Target, a DUF6278 family protein from Arthrobacter: MSIPEDPAEHLQKLPEGMPRRYAEYRPVPSDAVEPPPTNVGGYEGLLGYFQQRGQSLPRAAESLATLDQAINDGLPAELVRPVGMFYGDLLTHTVPGAHWEVVETGYPLVRVTRNVAIDVVRIALRRMATPSPTFEQNYAHVLELVRQEP

Starting nanobody, numbered sequentially along the chain: QVQLVESGGGLVQAGGSLRLSCAASGRTISDYSMGWFRQAPGKEREFVAAINSITGTTYYADSVKGRFTISRDNAKNTVYLQMNSLKPEDTAVYYCAASDYIPRDFKEKDAHYWGQGTQVTVSS

In silico complex, binder last:
């Protein structure tokens, strides 16, 4: 079965509890306090891009400088969805309480605080179209929002 | 980067109406949560109205509910604030704001992009 050419096909709606080929989504109870990190996936092409250059891209904050540099150096535009999904998984692994959230009307989001969710593909689209805010800057702001959450 | 420019402010008598516009350039506004804030002299900037980028849901500060309406026109890349039944207490500089995020309550700290502001003065 061929991989879809349009990255938006996988962003429209996720049935609850259904795994995807590029992602392992594990539903979390709505009252969970610290949902586990997830490996939604869907960014093998991004990881391959870096591997061909002798680089790894672990889901750690240090990778954001590497990612931002690659974008500045002309990362291919077709990798935008993989970039967003990578950032989303990175957030769930590094930001306490961050988790993927499926909304009724739209795409999976990453919830970073009780008030704020992030459409990580839209963030990637904006970053790849403009030099700022960088992923490092966005990440720092997310951490500040979490710190200020009462 | 999205750039926001407010217009439509001015002097109006109490009970009157005014429509503010926030024209966006550089990016499509339908991808942002958009809001209006205001700041009266000597006061902190306060939330007025917002529209959610995902759901299109609008919501308002209690002080303006029933009198103000936020809307957007995607073809003109513009957000509007229709202000009816204006009171002297509505006198403020009004700011358009956009968020890269999807807040449930659009707070000042959630805004990434701001306009320069437009003055609204309501005389008694």
């Amino acid at each position: 079965m061929s991989i879809p050419e349009d990255p938006a096909e996988h962003l429209q709606k996720l049935p609850e509890g259904m795994p995807r080929r590029y992602a392992e989504y594990r539903p979390v109870p709505s009252d969970a306090v610290e949902p586990p990190p997830t490996n939604v996936g869907g960014y093998e092409g991004l990881l391959g891009y870096f591997q061909q250059r002798g680089q790894s891209l672990p889901r750690a904050a240090e990778s954001l400088a590497t990612l931002d540099q690659a974008i500045n150096d002309g990362l291919p535009a077709e990798l935008v969805r993989p970039v967003g999904m990578f950032y989303g998984d990175l957030l769930t692994h590094t930001v306490p309480g961050a988790h993927w959230e499926v909304v009724e009307t739209g795409y999976p989001l990453v919830r970073v605080t009780r008030n704020v969710a992030i459409d990580v593909v839209r963030i990637a689209l904006r970053r790849m179209a403009t030099p700022s805010p960088t992923f490092e800057q966005n990440y720092a702001h997310v951490l500040e929002l979490v710190r200020q959450e009462p | 980067q999205v750039q926001l420019v407010e217009s439509g402010g001015g002097l109006v008598q109490a009970g009157g109406s005014l429509r503010l516009s926030c024209a966006a350039s550089g990016r499509t506004i339908s991808d942002y949560s958009m809001g209006w804030f205001r700041q009266a002299p000597g006061k902190e900037r306060e939330f007025v109205a917002a529209i959610n980028s995902i759901t299109g849901t609008t919501y308002y500060a209690d002080s303006v509910k029933g009198r103000f309406t936020i809307s957007r026109d995607n073809a003109k890349n513009t957000v509007y604030l229709q202000m009816n039944s204006l009171k002297p207490e509505d006198t403020a500089v009004y700011y358009c704001a956009a968020s890269d995020y999807i807040p449930r309550d659009f707070k000042e700290k959630d805004a990434h992009y701001w306009g320069q502001g437009t003055q609204v003065t309501v005389s008694s």

The site on the target combines a strand (Val116 to Ile118), the loop leading into it (Arg114, Asn115), a helix carrying Arg122, Ile123 and Arg126, and a helical stretch running from Asn138 past His141 and Leu145 toward Glu149. The nanobody meets it mainly through CDR3, with help from CDR1, CDR2 and its N-terminus.

Nothing here has been made or assayed: all structures and outcomes are computed. Each mutant is compared with the template, the best design so far, which is initially the starting nanobody.

The first mutant carries I102Y and K109R, both in CDR3. Binder Ile102 rests on target Leu109 and makes a backbone-to-backbone hydrogen bond with Ala117, while binder Lys109 lies against target Leu145 and hydrogen-bonds to Gln148. The calculation strongly disfavors the pair and finds no reliable pose. A tyrosine ring may be too bulky beside the target strand, though the two mutations cannot be separated here.

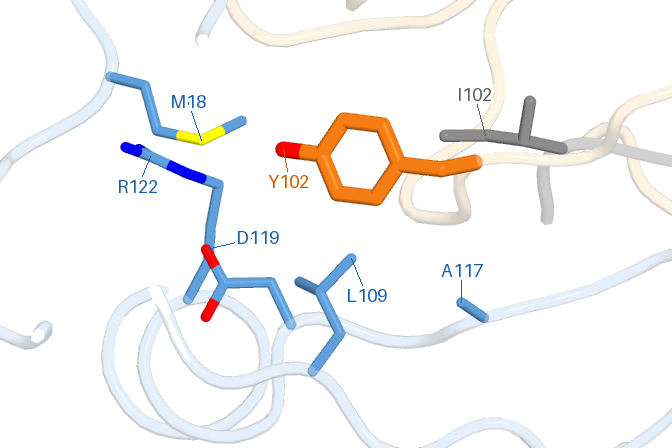
I102Y near target Leu109 and Ala117, with the old side chain gray, the new one orange and target residues blue. These views use one predicted model apiece and draw its polar contacts as dashes; some don't hold up in repeat predictions, and the text doesn't count them.

R104T and D105G change the CDR3 segment facing the target loop. Binder Arg104 forms a salt bridge with target Glu101, sits near the like-charged Arg111, and hydrogen-bonds to the Arg114 backbone and to Asn115. The backbone of binder Asp105 also bonds to Asn115. Predicted affinity decreases sharply, and the placement becomes uncertain. Threonine cannot make the salt bridge, and glycine may loosen a segment that binds through its backbone.

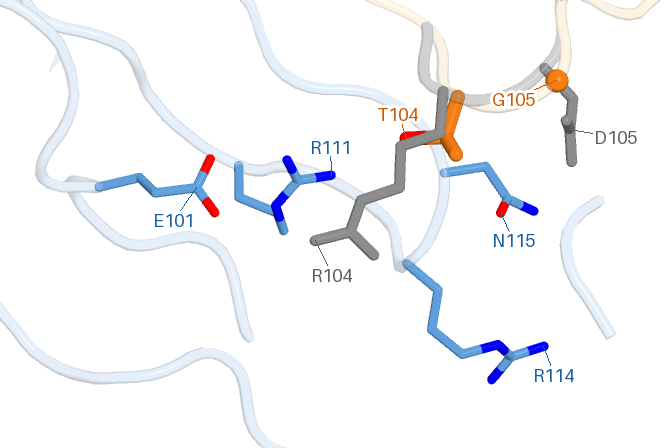
R104T and D105G beside target Glu101, Arg111, Arg114 and Asn115.

Next come D100F and Y101I. Binder Asp100 packs against target Ile123 and Arg126, holding the latter with a salt bridge and a backbone hydrogen bond. Binder Tyr101 nestles among target Val116, Ile118, His141 and Leu145 and hydrogen-bonds to Asn138 and His141. This mutant ranks far worse, with no dependable model of the complex. Both replacements are purely hydrophobic, so losing the charge and the hydroxyl is a plausible cause.

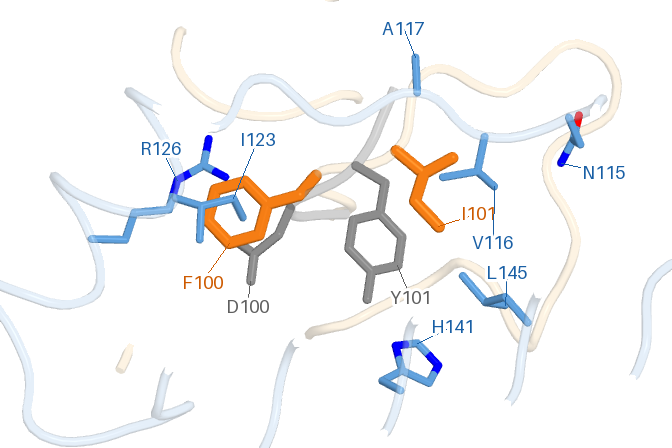
D100F and Y101I, overlaid on the template's pose, with target Val116, Ile123, Arg126, His141 and Leu145.

R27E and P103G alter two peripheral residues. Arg27 in CDR1 only grazes target Arg126, Ala129 and Thr130, and Pro103 in CDR3 brushes target Asn115 and Val116. The mutant comes out far behind in the prediction and has no trustworthy pose. Such light contacts do not explain this; perhaps glycine leaves CDR3 too flexible.

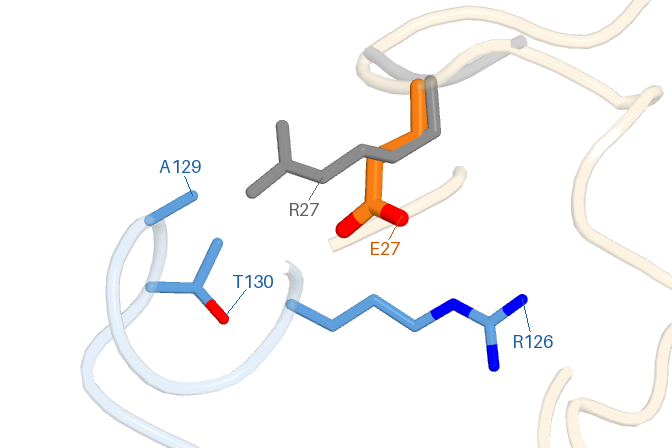
R27E, overlaid on the template's pose, near target Arg126, Ala129 and Thr130.

S53R is combined with R104Y. Ser53 in CDR2 hydrogen-bonds to target Arg122, and binder Arg104 ties into target Glu101, Arg114 and Asn115. The mutant ranks much worse and cannot be placed with confidence. Either change could be responsible, since one brings a positive charge up to Arg122 and the other withdraws one from Glu101.

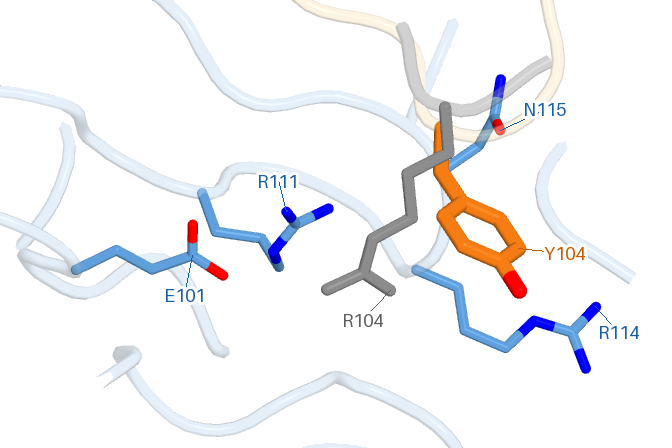
R104Y among target Glu101, Arg111, Arg114 and Asn115.

D100S and D105E replace two binder aspartates, the first salt-bridged to target Arg126 and the second bonded through its backbone to target Asn115. Predicted affinity decreases. Glu105 keeps the backbone bond, and Ser100 still hydrogen-bonds to Arg126, but the salt bridge and the packing on Ile123 and Arg126 are gone. A neutral hydroxyl is probably a weaker partner for arginine than a carboxylate.

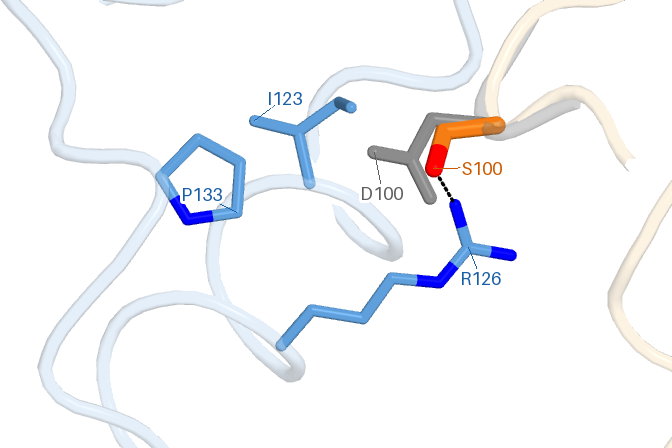
D100S with target Ile123, Arg126 and Pro133.

S53R returns, now with P103A. Binder Ser53 has its hydrogen bond to target Arg122, while Pro103 skims target Asn115 and Val116. The calculation heavily disfavors this mutant, and no clear binding mode emerges. Crowding or repulsion at Arg122 would fit both Arg53 mutants, although alanine may also support the CDR3 loop less well than proline.

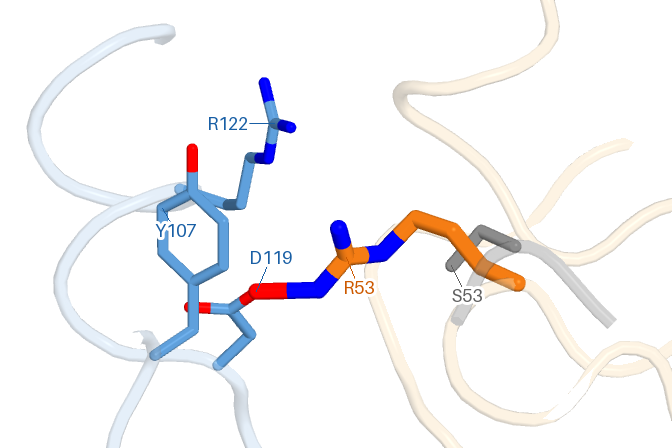
S53R near target Tyr107, Asp119 and Arg122.

S53D and Y101G replace the binder serine that meets target Arg122 and the tyrosine set among target Val116, Ile118, His141 and Leu145. The result ranks far worse, without a credible pose. Aspartate ought to complement Arg122, so suspicion falls on glycine, which would leave the tyrosine's pocket empty. The aspartate's own effect remains unknown.

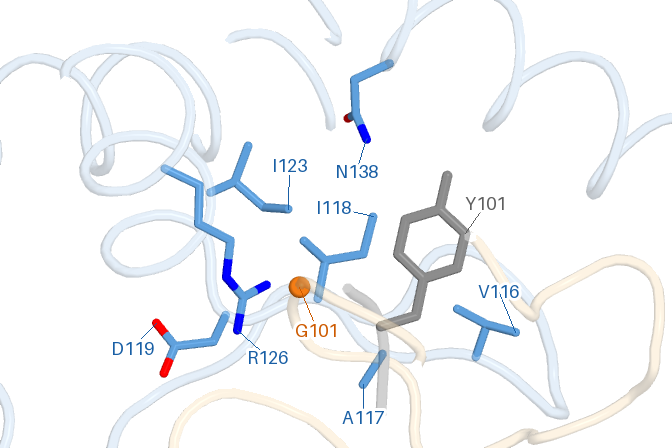
Y101G, overlaid on the template's pose, with target Val116, Ile118, Arg126 and Asn138.

D100S is now paired with R104K. Both original binder residues make salt bridges, Asp100 with target Arg126 and Arg104 with target Glu101. Predicted affinity drops steeply, and the pose is unresolved. Lysine keeps the charge but offers fewer hydrogen-bond donors, which may matter when the grip on Arg126 is weakened too.

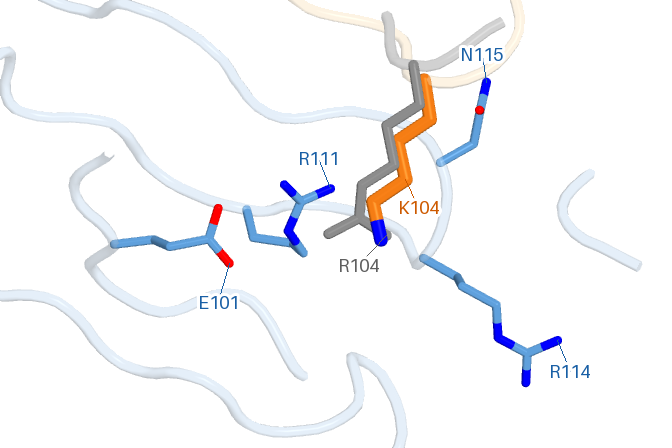
R104K beside target Glu101, Arg111, Arg114 and Asn115.

Y101I and Y113R exchange two CDR3 tyrosines. Tyr101 occupies the pocket between the target's strand and His141, whereas Tyr113 has only glancing contact with target Pro133. This mutant falls far behind in the prediction, with no convincing placement. Every replacement of Tyr101 has now accompanied a large loss, suggesting that its ring and hydroxyl matter, though none is tested alone.

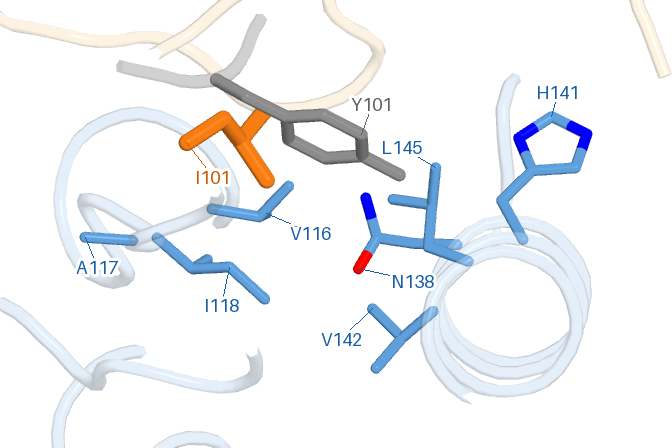
Y101I among target Val116, Ile118, Asn138, His141 and Leu145.

D100R and P103L act on the binder aspartate paired with target Arg126 and the proline at the edge of target Asn115 and Val116. The pair is strongly disfavored by the calculation. Arg100 lets go of Arg126 and merely brushes Pro133 and His141, while Leu103 makes as little contact as proline did. Hydrogen bonds also vanish from binder Gln1, Asp31 and Tyr101 to target Ser132, Arg122 and Asn138, respectively. Reversing the charge opposite Arg126 is the likely cause.

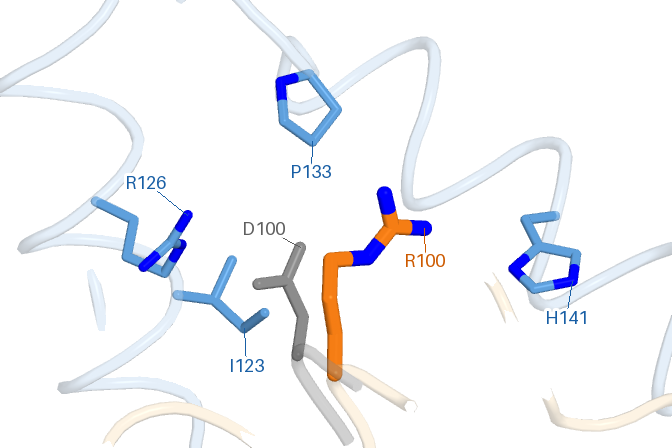
D100R with target Ile123, Arg126, Pro133 and His141.

K109R and D110Y lie side by side in CDR3. Binder Lys109 contacts target Leu145 and Gln148, and Asp110 hydrogen-bonds to target Asn115. Predicted affinity increases, and this mutant becomes the template.

Arg109 forms a salt bridge with target Glu149. Tyr110 keeps the bond to Asn115, adds one to Glu149, and packs against both residues as well as Val116 and Leu145. Elsewhere, binder Asp31 trades its backbone bond to target Arg122 for a salt bridge, Asp100 loses its backbone bond to Arg126, and Tyr101 its bond to Asn138. The gain probably comes from covering a hydrophobic patch while satisfying its polar rim, but the two mutations share the credit. Arg109 also appeared in the first mutant, which points to I102Y as the trouble there.

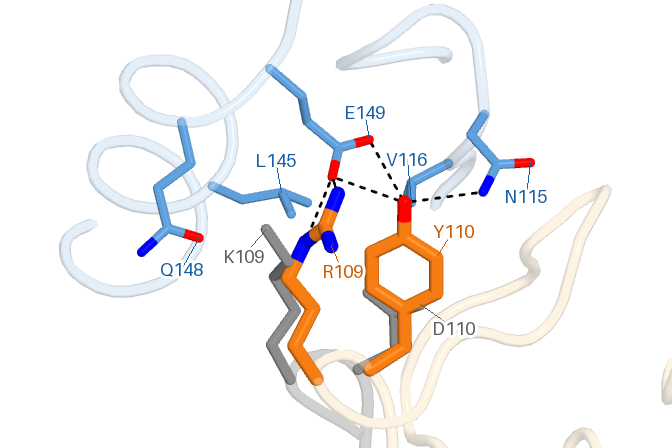
K109R and D110Y with target Asn115, Val116, Leu145, Gln148 and Glu149.

On this template, P103L is tried with R104K. Binder Pro103 lightly touches target Asn115 and Val116, and Arg104 engages target Glu101, Arg114 and Asn115. The prediction is essentially unchanged, so the template stays. Leu103 now packs on Val116, and binder Tyr101 gains packing and a hydrogen bond with target His141. Lys104 keeps the backbone bonds to Asn115 but loses Glu101 and Arg114. Gains and losses may cancel; in this setting, at least, arginine is replaceable.

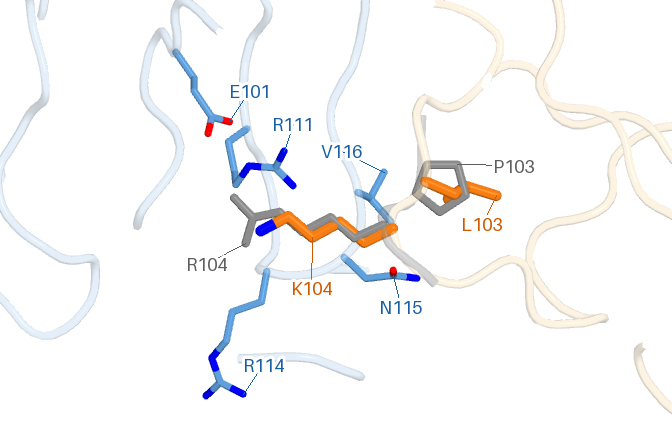
P103L and R104K near target Glu101, Arg114, Asn115 and Val116.

D100E accompanies P103L in another mutant. In the template, binder Asp100 meets target Arg126 through a salt bridge, and Pro103 still only skirts target Asn115 and Val116. The mutant comes out ahead in the prediction, and both mutations join the template.

Glu100 retains the salt bridge and also packs against Arg126, while Leu103 settles on Val116. Binder Tyr101 gains hydrogen bonds to target Asn138 and His141 and packs on the latter, though binder Tyr32 slips off Arg126. The longer acid may reach Arg126 while letting Tyr101 seat better, but neither mutation is isolated.

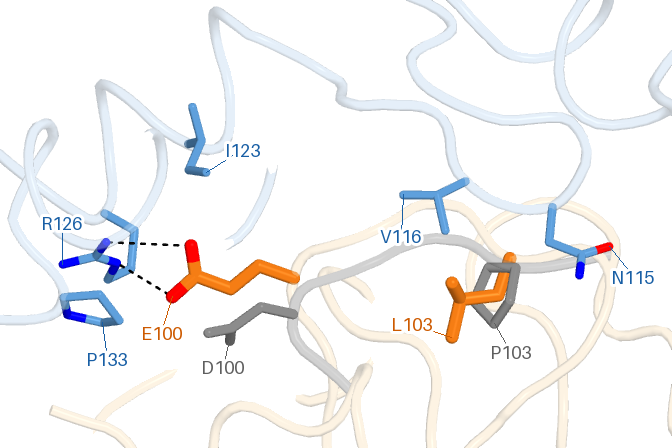
D100E and P103L with target Asn115, Val116, Ile123 and Arg126.

I102V and Y110F remove a methyl group and a hydroxyl. Binder Ile102 packs on target Leu109 and Ala117 and pairs with the Ala117 backbone. Tyr110 covers target Val116 and Leu145 and hydrogen-bonds to Asn115 and Glu149. The mutant ranks far worse.

Val102 keeps the isoleucine's contacts, but Phe110 retains only Val116 and Leu145. Binder Tyr101 loses target Ile118 and Asn138, and Arg109 its backbone bond to His141. New backbone bonds from binder Arg104 and Asp105 to Asn115 evidently do not compensate. The missing hydroxyl is the likelier culprit, although valine may contribute.

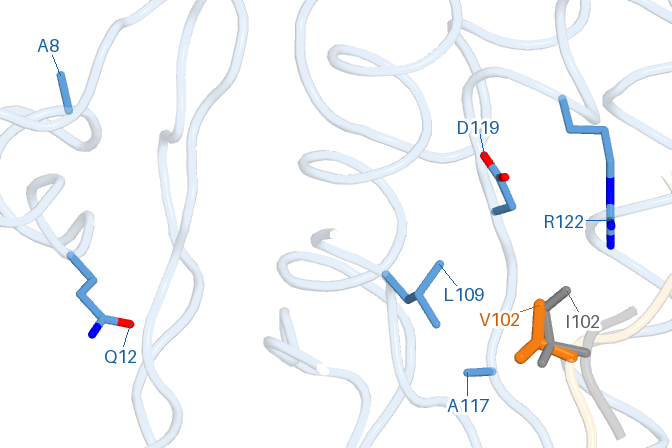
I102V near target Leu109, Ala117, Asp119 and Arg122.

D31E lengthens a CDR1 acid, and Y110D restores the starting residue. Binder Asp31 packs on target Arg122 and forms a salt bridge with it, while Tyr110 spans target Asn115, Val116, Leu145 and Glu149. Predicted affinity decreases greatly. Glu31 switches from Arg122 to Arg126, and Asp110 keeps only the hydrogen bond to Asn115. Binder Tyr32, Glu100 and Arg104 pick up packing on target Arg126, Ile123 and Arg114, respectively. Uncovering the hydrophobic patch and abandoning Arg122 could both be costly.

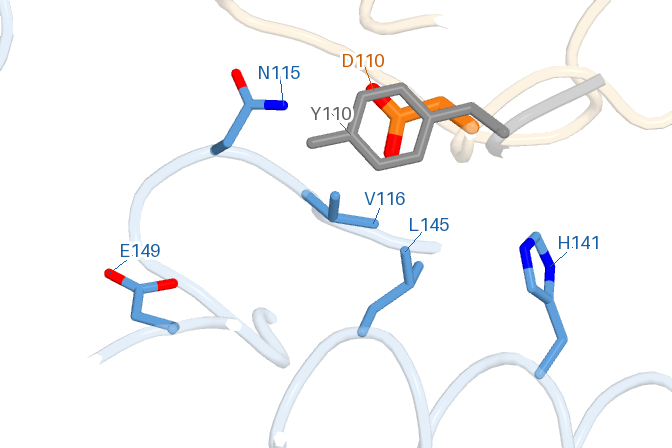
Y110D with target Asn115, Val116, Leu145 and Glu149.

S53Y comes with E100Q. Binder Ser53 by now scarcely reaches target Arg122, and Glu100 packs and ion-pairs with target Arg126. The calculation disfavors this mutant by a wide margin. Tyr53 finds a hydrogen bond to target Asp119, and binder Tyr32 returns to Arg126. Gln100 packs on Ile123 and Arg126 and hydrogen-bonds to the arginine, but makes no salt bridge. Because glutamine is nearly the same shape as glutamate, the lost charge is a likely reason, though added bulk at position 53 may also hurt.

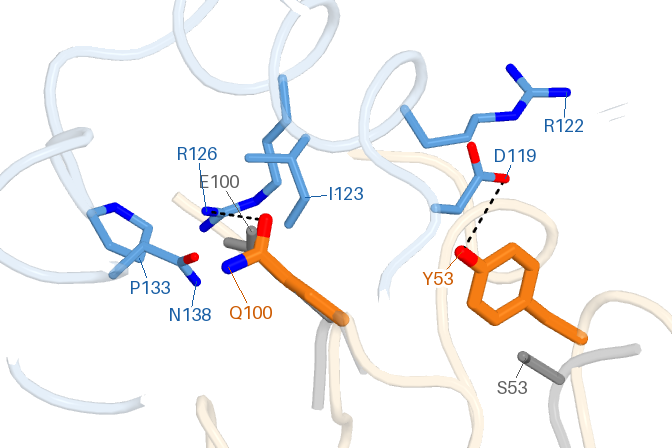
S53Y and E100Q near target Asp119, Arg122, Ile123 and Arg126.

The best design overall carries D100E, P103L, K109R and D110Y. It ranks far better than the starting nanobody, and its interface is predicted with confidence.

Final sequence: QVQLVESGGGLVQAGGSLRLSCAASGRTISDYSMGWFRQAPGKEREFVAAINSITGTTYYADSVKGRFTISRDNAKNTVYLQMNSLKPEDTAVYYCAASEYILRDFKERYAHYWGQGTQVTVSS

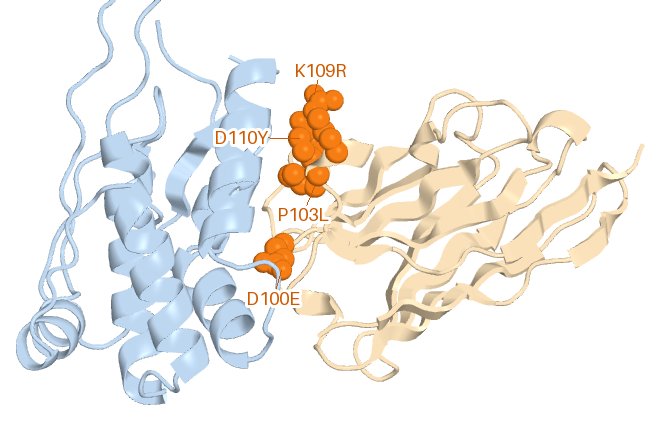
The final complex, with the target pale blue, the binder pale orange and side chains that differ from the start as orange spheres.

Against this target, the predictions favor acids opposite the helix arginines: binder Asp31 at Arg122 and, more consistently supported, an acid at binder position 100 for Arg126, with glutamate in the best design. They favor tyrosines whose rings and hydroxyls both find partners. Binder Tyr101 sits among target Val116, Ile118, His141 and Leu145 and bonds to Asn138 and His141, while Tyr110 covers Val116 and Leu145 and links Asn115 to Glu149. Beside it, binder Arg109 supplies a positive charge for target Glu149.

Along the target strand, the favored arrangement has binder Ile102 and Arg104 pairing their backbones with Ala117 and Asn115, and Leu103 resting on Val116. Lysine can serve at 104 in one setting.

The predictions argue against a neutral or positive residue at binder position 100, a smaller residue at 101, and loss of the ring or hydroxyl at 110. More tentatively, they discourage bulk at 53 or 102, glycine or alanine at 103, and an uncharged residue at 104. Every mutant carries two mutations, so these preferences are inferred from patterns across pairs.